Substitutions in a minibinder for an actinomycete receiver domain

The starting design is a 91-residue helical minibinder with no reliably predicted position on its target, a cyclic-phosphate processing receiver domain-containing protein from Actinomycetes (the sequence shown may be a single domain of it).

Target: MTPPKIVLVDDLRSFTDGTVAEIARTSAAGVQLLTTLGAGRIDELWLDHDLGGDDTIWPVVAVLEEAAFTGNPLTIGVVHIHSANPPGAARISQALTRWGYTVRVVSGSPRVGYLADNPPSA

Starting design: SKEELKELADILEKLKKALKKVQNAEEKEEIIEAAKEAFQIIRAAFNLIDEVEENLEDDPEEEKKEFKILIKYIEDYIESIQEIVYKKLFQ

Structures and effects on binding alike are computed, from a model's assessment of the interface, and none is measured. Every substitution is in the binder, and each candidate is built from and compared with the best design so far.

1. Leu89, in helix 3, has no defined partner in the starting design. Does L89F sacrifice binding strength? Prediction: Yes, strength is sacrificed. The candidate also finds no dependable position, so contacts cannot explain the decline. Leu89 stays.

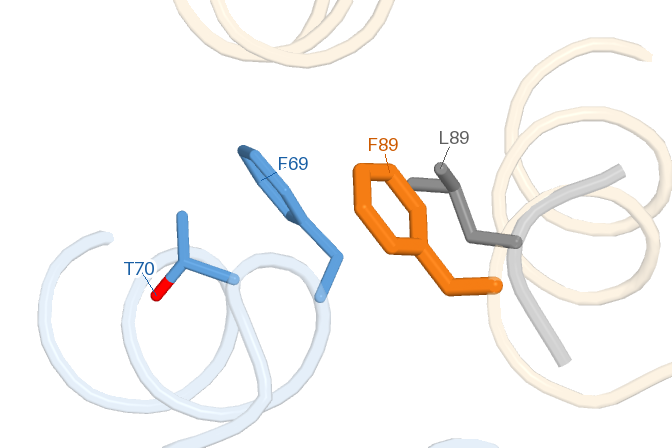
L89F near target Phe69 and Thr70, with the old side chain gray, the new one orange and target residues blue. Here and below, any dashes link polar atoms that lie close in one sampled model; a bond that most other predictions lack is treated as absent in the text.

2. Phe46 in helix 2 and Glu75 in helix 3 likewise have no defined partners. What is the best estimate: do F46Y and E75D strengthen, weaken or preserve binding? Prediction: They strengthen it, by this estimate. The binder now settles on the target, with Tyr46 against target Trp58 and Arg91, and Asp75 forming a salt bridge to that arginine. An aromatic ring and an acid plausibly suit this patch, though their contributions are not separated. Both are carried forward.

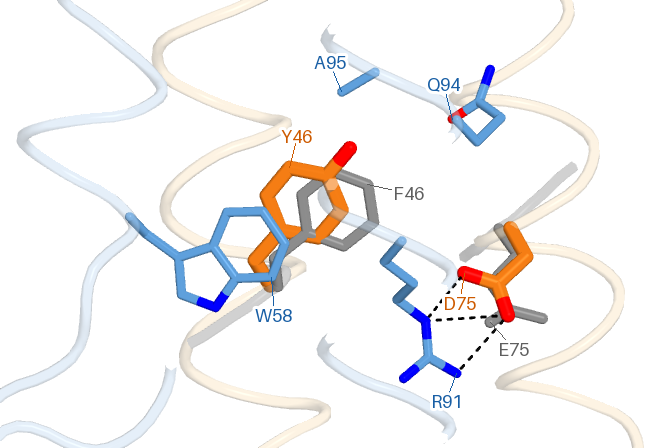
F46Y and E75D with target Trp58, Arg91, Gln94 and Ala95.

3. Binder Phe39 lies against target Glu65, Phe69 and Trp99, and Phe90 against Ala68, Phe69 and Trp99. Ile49 grazes target Arg91, while Glu79 meets Gln94. Do F39E, I49T, E79K and F90T improve binding, or are they a liability? Prediction: They are a large liability. The binder loses its defined position. Stripping two rings from a hydrophobic patch and placing an acid near target Glu65 may contribute. None is kept.

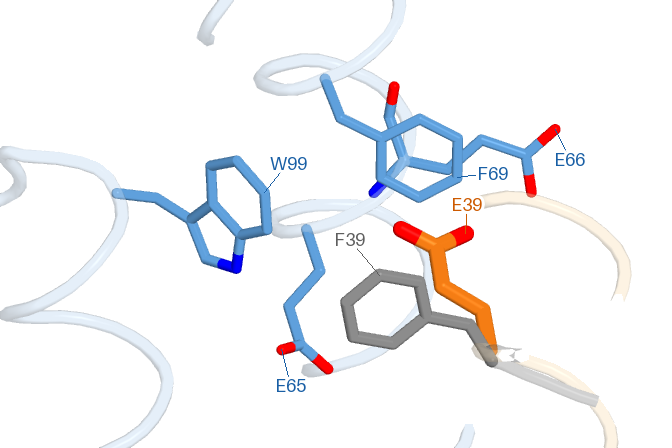
F39E overlaid on the earlier pose, with target Glu65, Glu66, Phe69 and Trp99.

4. Binder Ile32, in helix 2, only brushes target Phe69 and Thr70. Does I32Y cost binding strength? Prediction: Yes, strength falls. The candidate cannot be placed with confidence. Tyrosine may be too bulky here, although such light contacts say little about the cause. Ile32 stays.

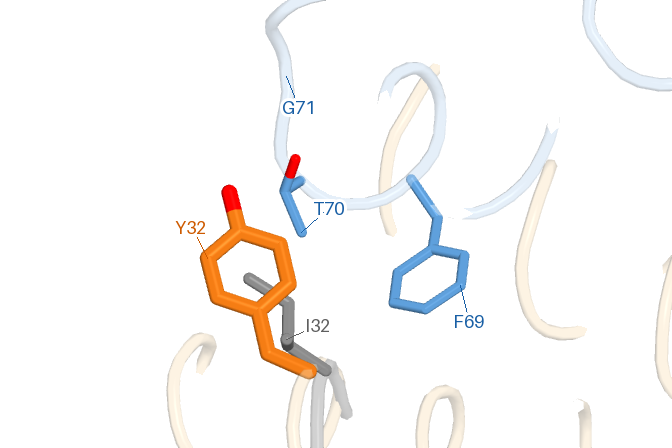
I32Y beside target Phe69, Thr70 and Gly71.

5. Binder Glu53 forms a salt bridge with target Arg91, Val85 rests on Trp99, and Tyr86 on Arg98 and Trp99. Are E53K, V85W and Y86R estimated to strengthen, weaken or preserve binding? Prediction: They weaken it. No reliable arrangement remains. The new positive charges would face target arginines, and the tryptophan may crowd its neighbor, but the effects cannot be told apart. All are dropped.

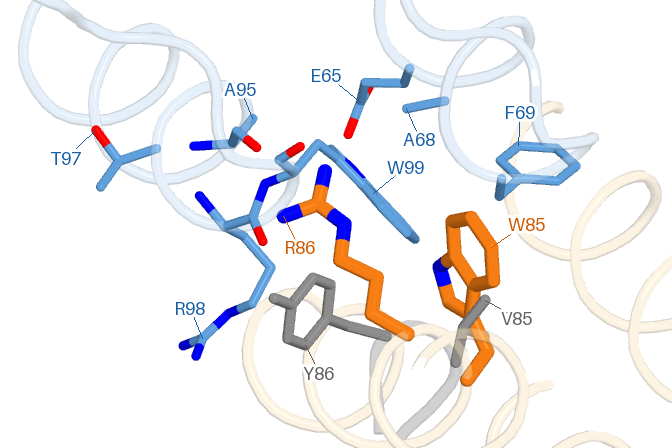
Y86R and V85W overlaid on the earlier pose, with target Phe69, Arg98 and Trp99.

6. Binder Ile32 lightly touches target Phe69 and Thr70, Glu53 pairs with Arg91, and Glu83 skims Arg98. Do I32T, E53K and E83K help binding, or are they a liability? Prediction: They are a serious liability. The binder's placement becomes uncertain, perhaps because acids beside target arginines turn into lysines that would repel them. The best design so far is unchanged.

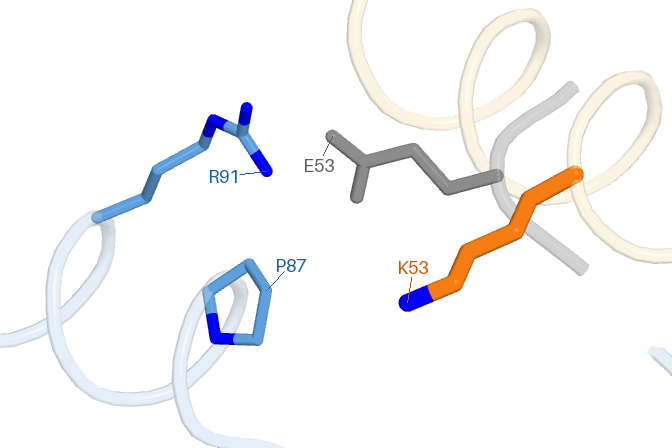
E53K overlaid on the earlier pose, with target Pro87 and Arg91.

7. Binder Gln82, in helix 3, makes hydrogen bonds to target Glu65 and Gln94. Does Q82R sacrifice binding strength? Prediction: No, strength improves greatly. Arg82 forms a salt bridge with target Glu65 and lies along Ala95, Arg98 and Trp99. Binder Glu79 gains a salt bridge to Arg98, and Lys36 reaches target Glu66. Arginine probably fits because its long stem covers the target's helix while its charged tip reaches the acid. Q82R is carried forward.

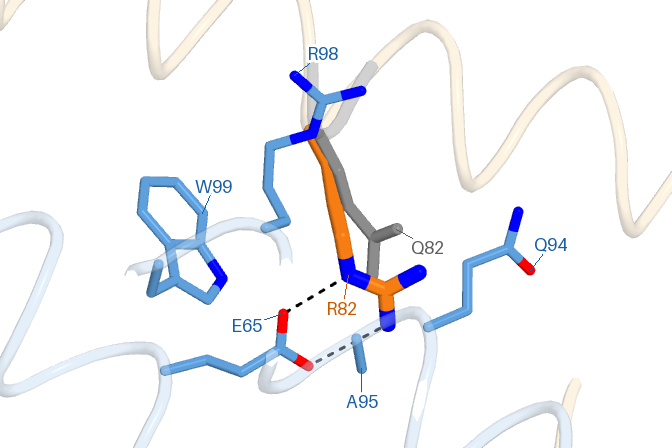
Q82R with target Glu65, Gln94, Ala95, Arg98 and Trp99.

8. Binder Leu5, in helix 1, has no lasting target contact. In helix 2, Lys36 touches target Glu66 and Phe69, and Arg43 touches Trp58 and Pro59. By the best estimate, do L5I, K36R and R43Y strengthen, weaken or preserve binding? Prediction: They strengthen it. Arg36 makes a salt bridge to target Glu66 and still meets Phe69. Tyr43 sits against Trp58 and Ala62 and hydrogen-bonds to Glu65. These polar links may explain the gain, since Ile5 remains off the interface. All are carried forward.

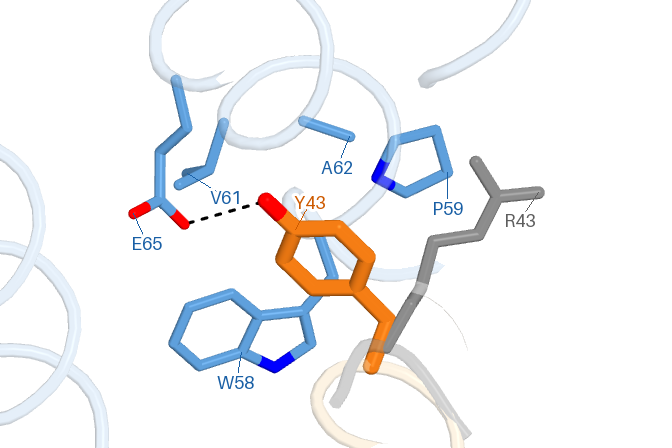
R43Y with target Trp58, Pro59, Ala62 and Glu65.

9. Binder Asp75 and Arg82 form salt bridges with target Arg91 and Glu65, respectively, and Tyr86 covers Arg98 and Trp99. Do D75V, R82Q and Y86K improve binding, or are they a liability? Prediction: They are a major liability. Val75 hardly reaches target Arg91, Gln82 hydrogen-bonds to Glu65 and Arg98, and Lys86 meets Trp99 and the backbone of Arg98. The hydrogen bonds apparently cannot make up for the lost charge pairs and ring. None is kept.

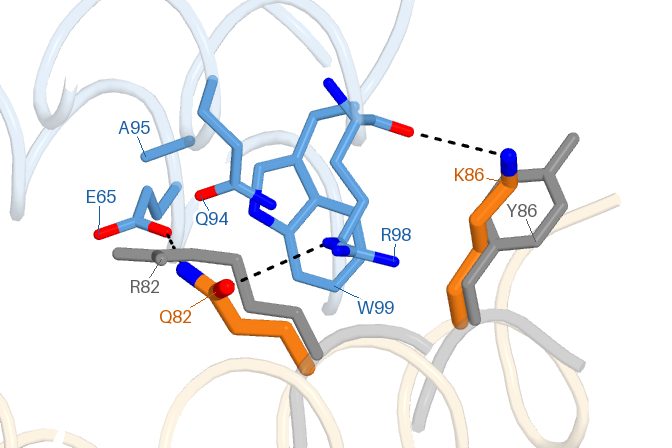
R82Q and Y86K with target Glu65, Arg98 and Trp99.

10. Binder Phe39 contacts target Glu65, Phe69 and Trp99. Glu53 pairs with target Arg91, while Glu79 pairs with Arg98 and touches Gln94. Do F39L, E53M and E79T give up binding strength? Prediction: No, strength is about preserved. Leu39 keeps target Glu65 and Phe69, but Met53 and Thr79 have no persistent partners. Binder Ile32 settles against Phe69 and Thr70, and Ile49 against Arg91, which may compensate. The lost salt bridges seem dispensable in this combination. The best design so far stands.

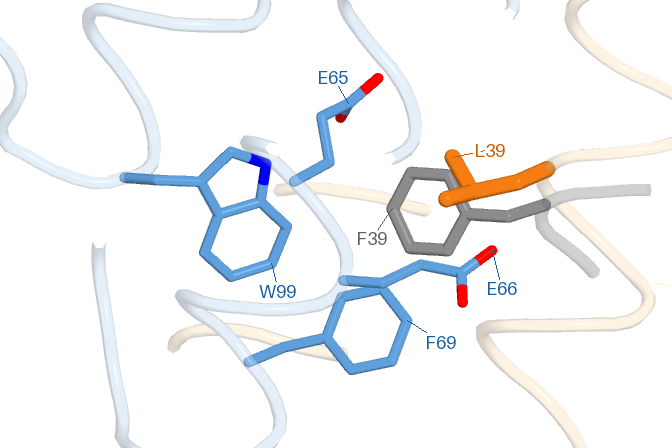
F39L with target Glu65, Glu66, Phe69 and Trp99.

11. Along binder helix 3, Glu79 pairs with target Arg98, Arg82 pairs with Glu65, Glu83 leans on Arg98, and Val85 on Trp99. Are E79Q, R82H, E83D and V85D estimated to strengthen, weaken or preserve binding? Prediction: They weaken it sharply. Asp83 gains a salt bridge to target Arg98, but Gln79 only grazes that residue, His82 offers Glu65 a hydrogen bond, and Asp85 loses contact. Binder Asp75 also parts with its salt bridge. Shortening residue 82 and charging a hydrophobic position are plausible causes. All are dropped.

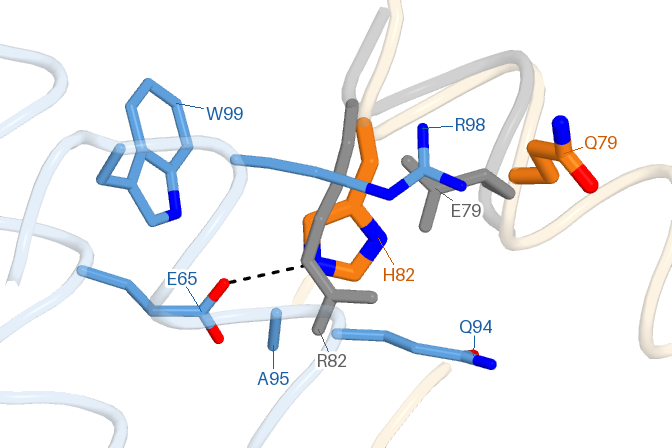
R82H and E79Q with target Glu65, Gln94 and Arg98.

12. Binder Phe39 meets target Glu65, Phe69 and Trp99, and Tyr43 meets Trp58, Ala62 and Glu65. Binder Asp50 hydrogen-bonds to target His49 and Trp58, while Tyr86 covers Arg98 and Trp99. Do F39L, Y43V, D50H and Y86F improve binding, or are they a liability? Prediction: They improve it. Leu39 nestles among target Ala62, Glu65, Glu66 and Phe69, Val43 meets Trp58 and Pro59, and Phe86 keeps the tyrosine's partners. His50 rests against target His49, Asp50 and Thr56, and binder Asn47 gains a hydrogen bond to Thr56. Smaller side chains may seat helix 2 better, and histidine removes a negative charge near target Asp50. The whole set is carried forward.

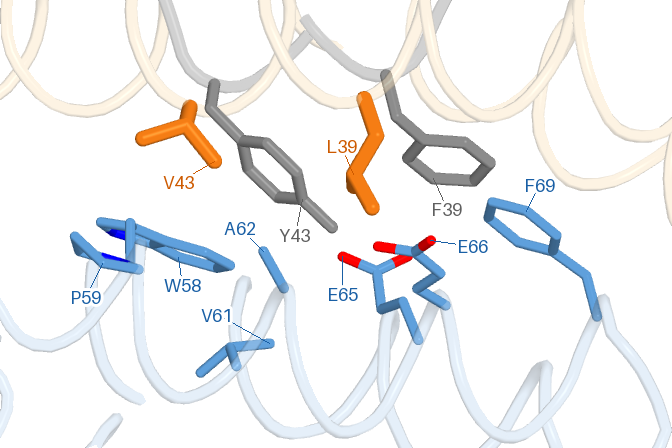
F39L and Y43V with target Trp58, Pro59, Ala62, Glu65, Glu66 and Phe69.

13. Binder Ile32 lies against target Phe69 and Thr70, Arg36 pairs with Glu66 and touches Phe69, and Glu83 meets Arg98. Do I32L, R36I and E83W sacrifice binding strength? Prediction: Yes, a great deal of it. The binder shifts, Leu32 and Ile36 lose steady contact, and Trp83 just brushes target Thr16. Losing the salt bridge while adding bulk on helix 3 may unseat it. None is kept.

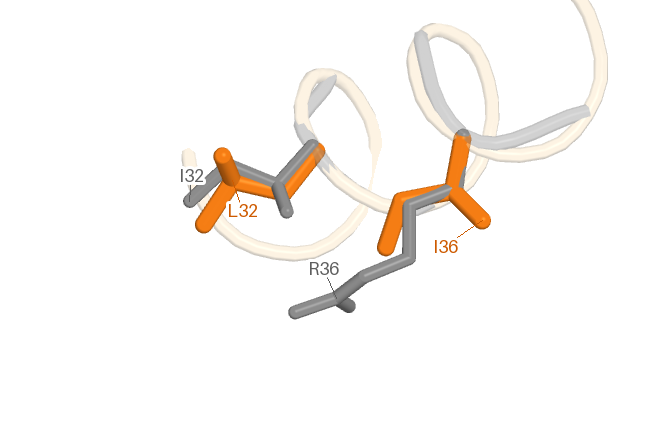
R36I and I32L, with the old binder overlaid on the new pose and no target residue close enough to draw.

14. Binder Val43 touches target Trp58 and Pro59, Glu79 touches Gln94, and Arg82 pairs with Glu65. What is the best estimate: do V43L, E79N and R82F strengthen, weaken or preserve binding? Prediction: They weaken it greatly. Leu43 adds target Ala62, Asn79 hydrogen-bonds to Arg98, and Phe82 lies against Phe69, Arg98 and Trp99. However, the salt bridge disappears and binder Leu39 loses target Glu65 and Glu66. This suggests that hydrophobic contact cannot replace the arginine's charge, though R82F is not tested alone. All are dropped.

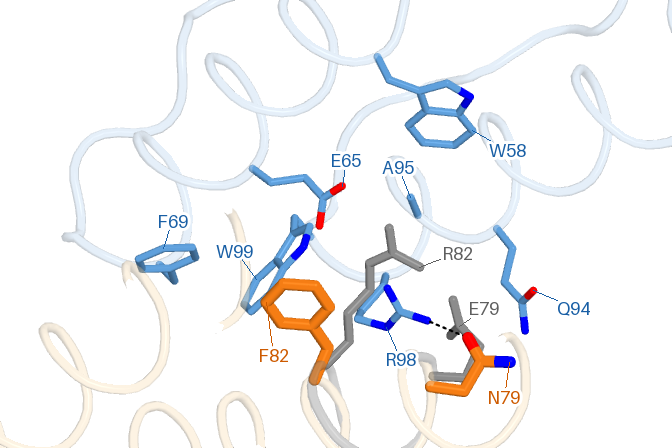
R82F and E79N with target Glu65, Phe69, Arg98 and Trp99.

15. Binder Leu39 sits among target Ala62, Glu65, Glu66 and Phe69. His50 meets the target's His49, Asp50 and Thr56, and Arg82 pairs with Glu65. Do L39Y, H50D and R82Q benefit binding, or are they a liability? Prediction: They are a large liability. Tyr39 and Gln82 both hydrogen-bond to target Glu65, and the binder's Asp50 does so to His49 and Trp58. Undoing Q82R, a large gain by itself, probably accounts for part of the loss. The best design so far stands.

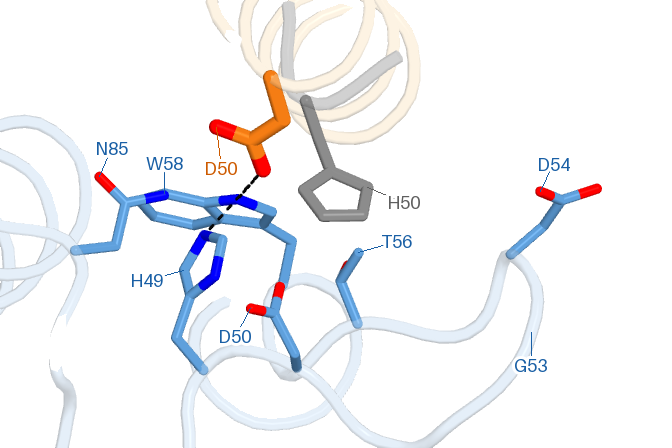
H50D with target His49, Asp50, Thr56 and Trp58.

16. Binder Glu79 rests against target Gln94. Does E79K cost binding strength? Prediction: Yes, strength falls steeply. Lys79 finds no stable partner, the binder shifts, and its Arg36 loses the salt bridge to target Glu66. Since threonine was tolerated here in candidate 10, repulsion from nearby target Arg98 is a likelier cause than the missing acid alone. Glu79 stays.

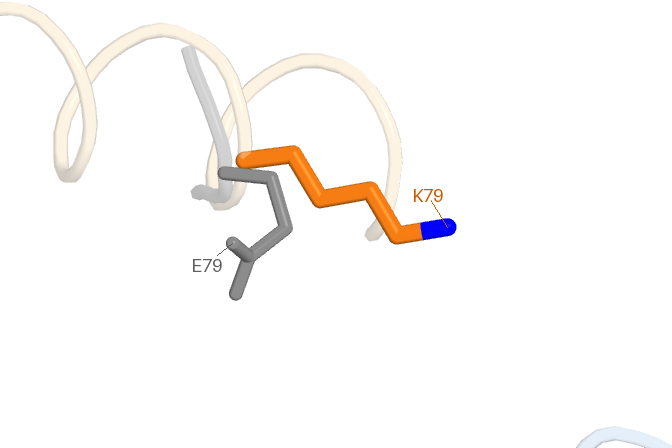
E79K, with the old binder overlaid on the new pose and no target residue close enough to draw.

17. Binder Asn47 hydrogen-bonds to target Thr56, Glu79 meets Gln94, Phe86 covers Arg98 and Trp99, and Leu89 touches Phe69. Are N47D, E79S, F86Q and L89M estimated to strengthen, weaken or preserve binding? Prediction: They weaken it severely. The binder no longer has a dependable position. Removing the ring over target Trp99 and adding an acid beside an acidic loop could each contribute. None is kept.

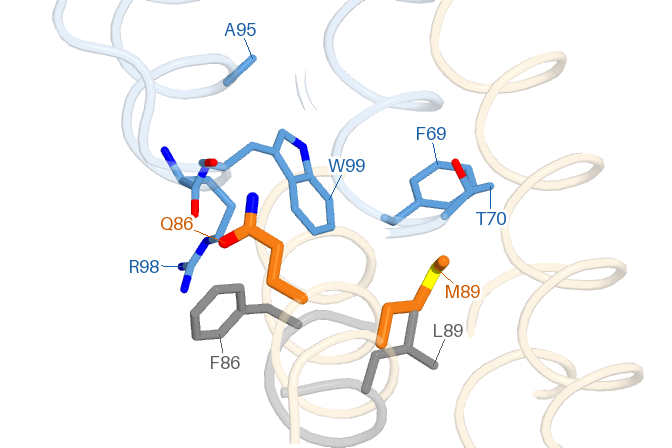
F86Q and L89M overlaid on the earlier pose, with target Phe69, Arg98 and Trp99.

18. Binder Tyr46 lies against target Trp58 and Arg91. Does Y46K improve binding, or is it a liability? Prediction: Neither; it is about neutral. Lys46 keeps both partners despite bringing a like charge near Arg91. Its long carbon chain may stand in for the ring. Tyr46 is retained.

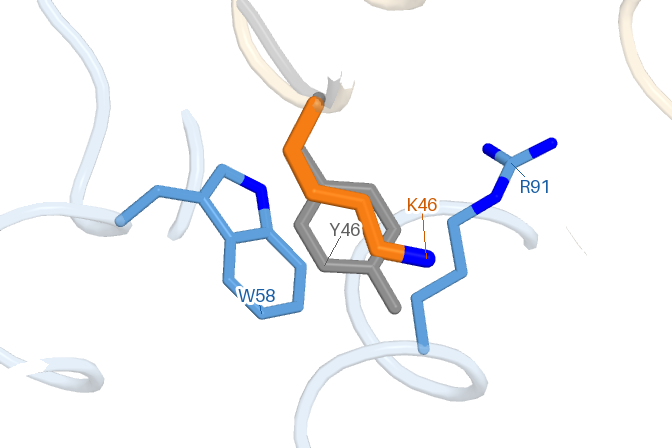
Y46K with target Trp58 and Arg91.

The best design overall is candidate 12, with a confidently modelled interface and far better predicted binding than the start. It carries L5I, K36R, F39L, R43V, F46Y, D50H, E75D, Q82R and Y86F.

Final design: SKEEIKELADILEKLKKALKKVQNAEEKEEIIEAAREALQIIVAAYNLIHEVEENLEDDPEEEKKEFKILIKYIDDYIESIREIVFKKLFQ

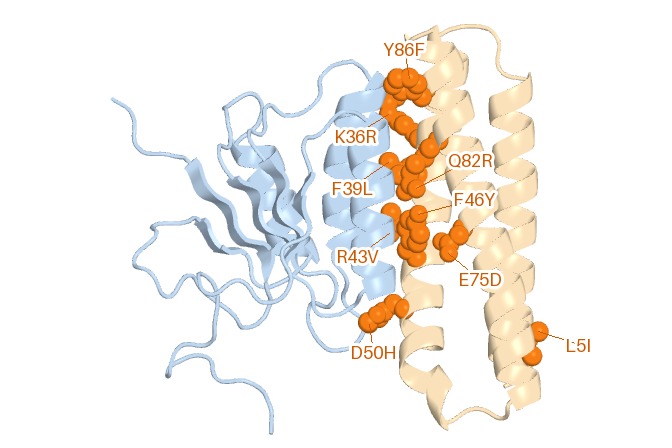
The final complex, with the target pale blue, the binder pale orange and side chains that differ from the start as orange spheres.

The predictions favor a binder whose helices 2 and 3 combine hydrophobic cover with matched charges. The clearest preference is arginine at binder position 82, reaching target Glu65. Arg36 pairs similarly with target Glu66, while binder Asp75 and Glu53 face target Arg91, though Glu53 appears replaceable.

Binder Ile32, Leu39, Val85, Phe86, Leu89 and Phe90 cover the target's Phe69 and Trp99 patch, favoring nonpolar side chains with a ring at 86. Binder Val43 and Tyr46 cover target Trp58, with lysine also tolerated at 46, and Asn47 and His50 meet the loop around target Thr56. Many of these preferences rest on grouped substitutions.

The predictions disfavor lysine at binder position 79, tyrosine at 32 and phenylalanine at 89, each tested alone. Less directly, they argue against replacing Arg82, putting acids into the hydrophobic patch, or turning the acids that face target arginines into lysines.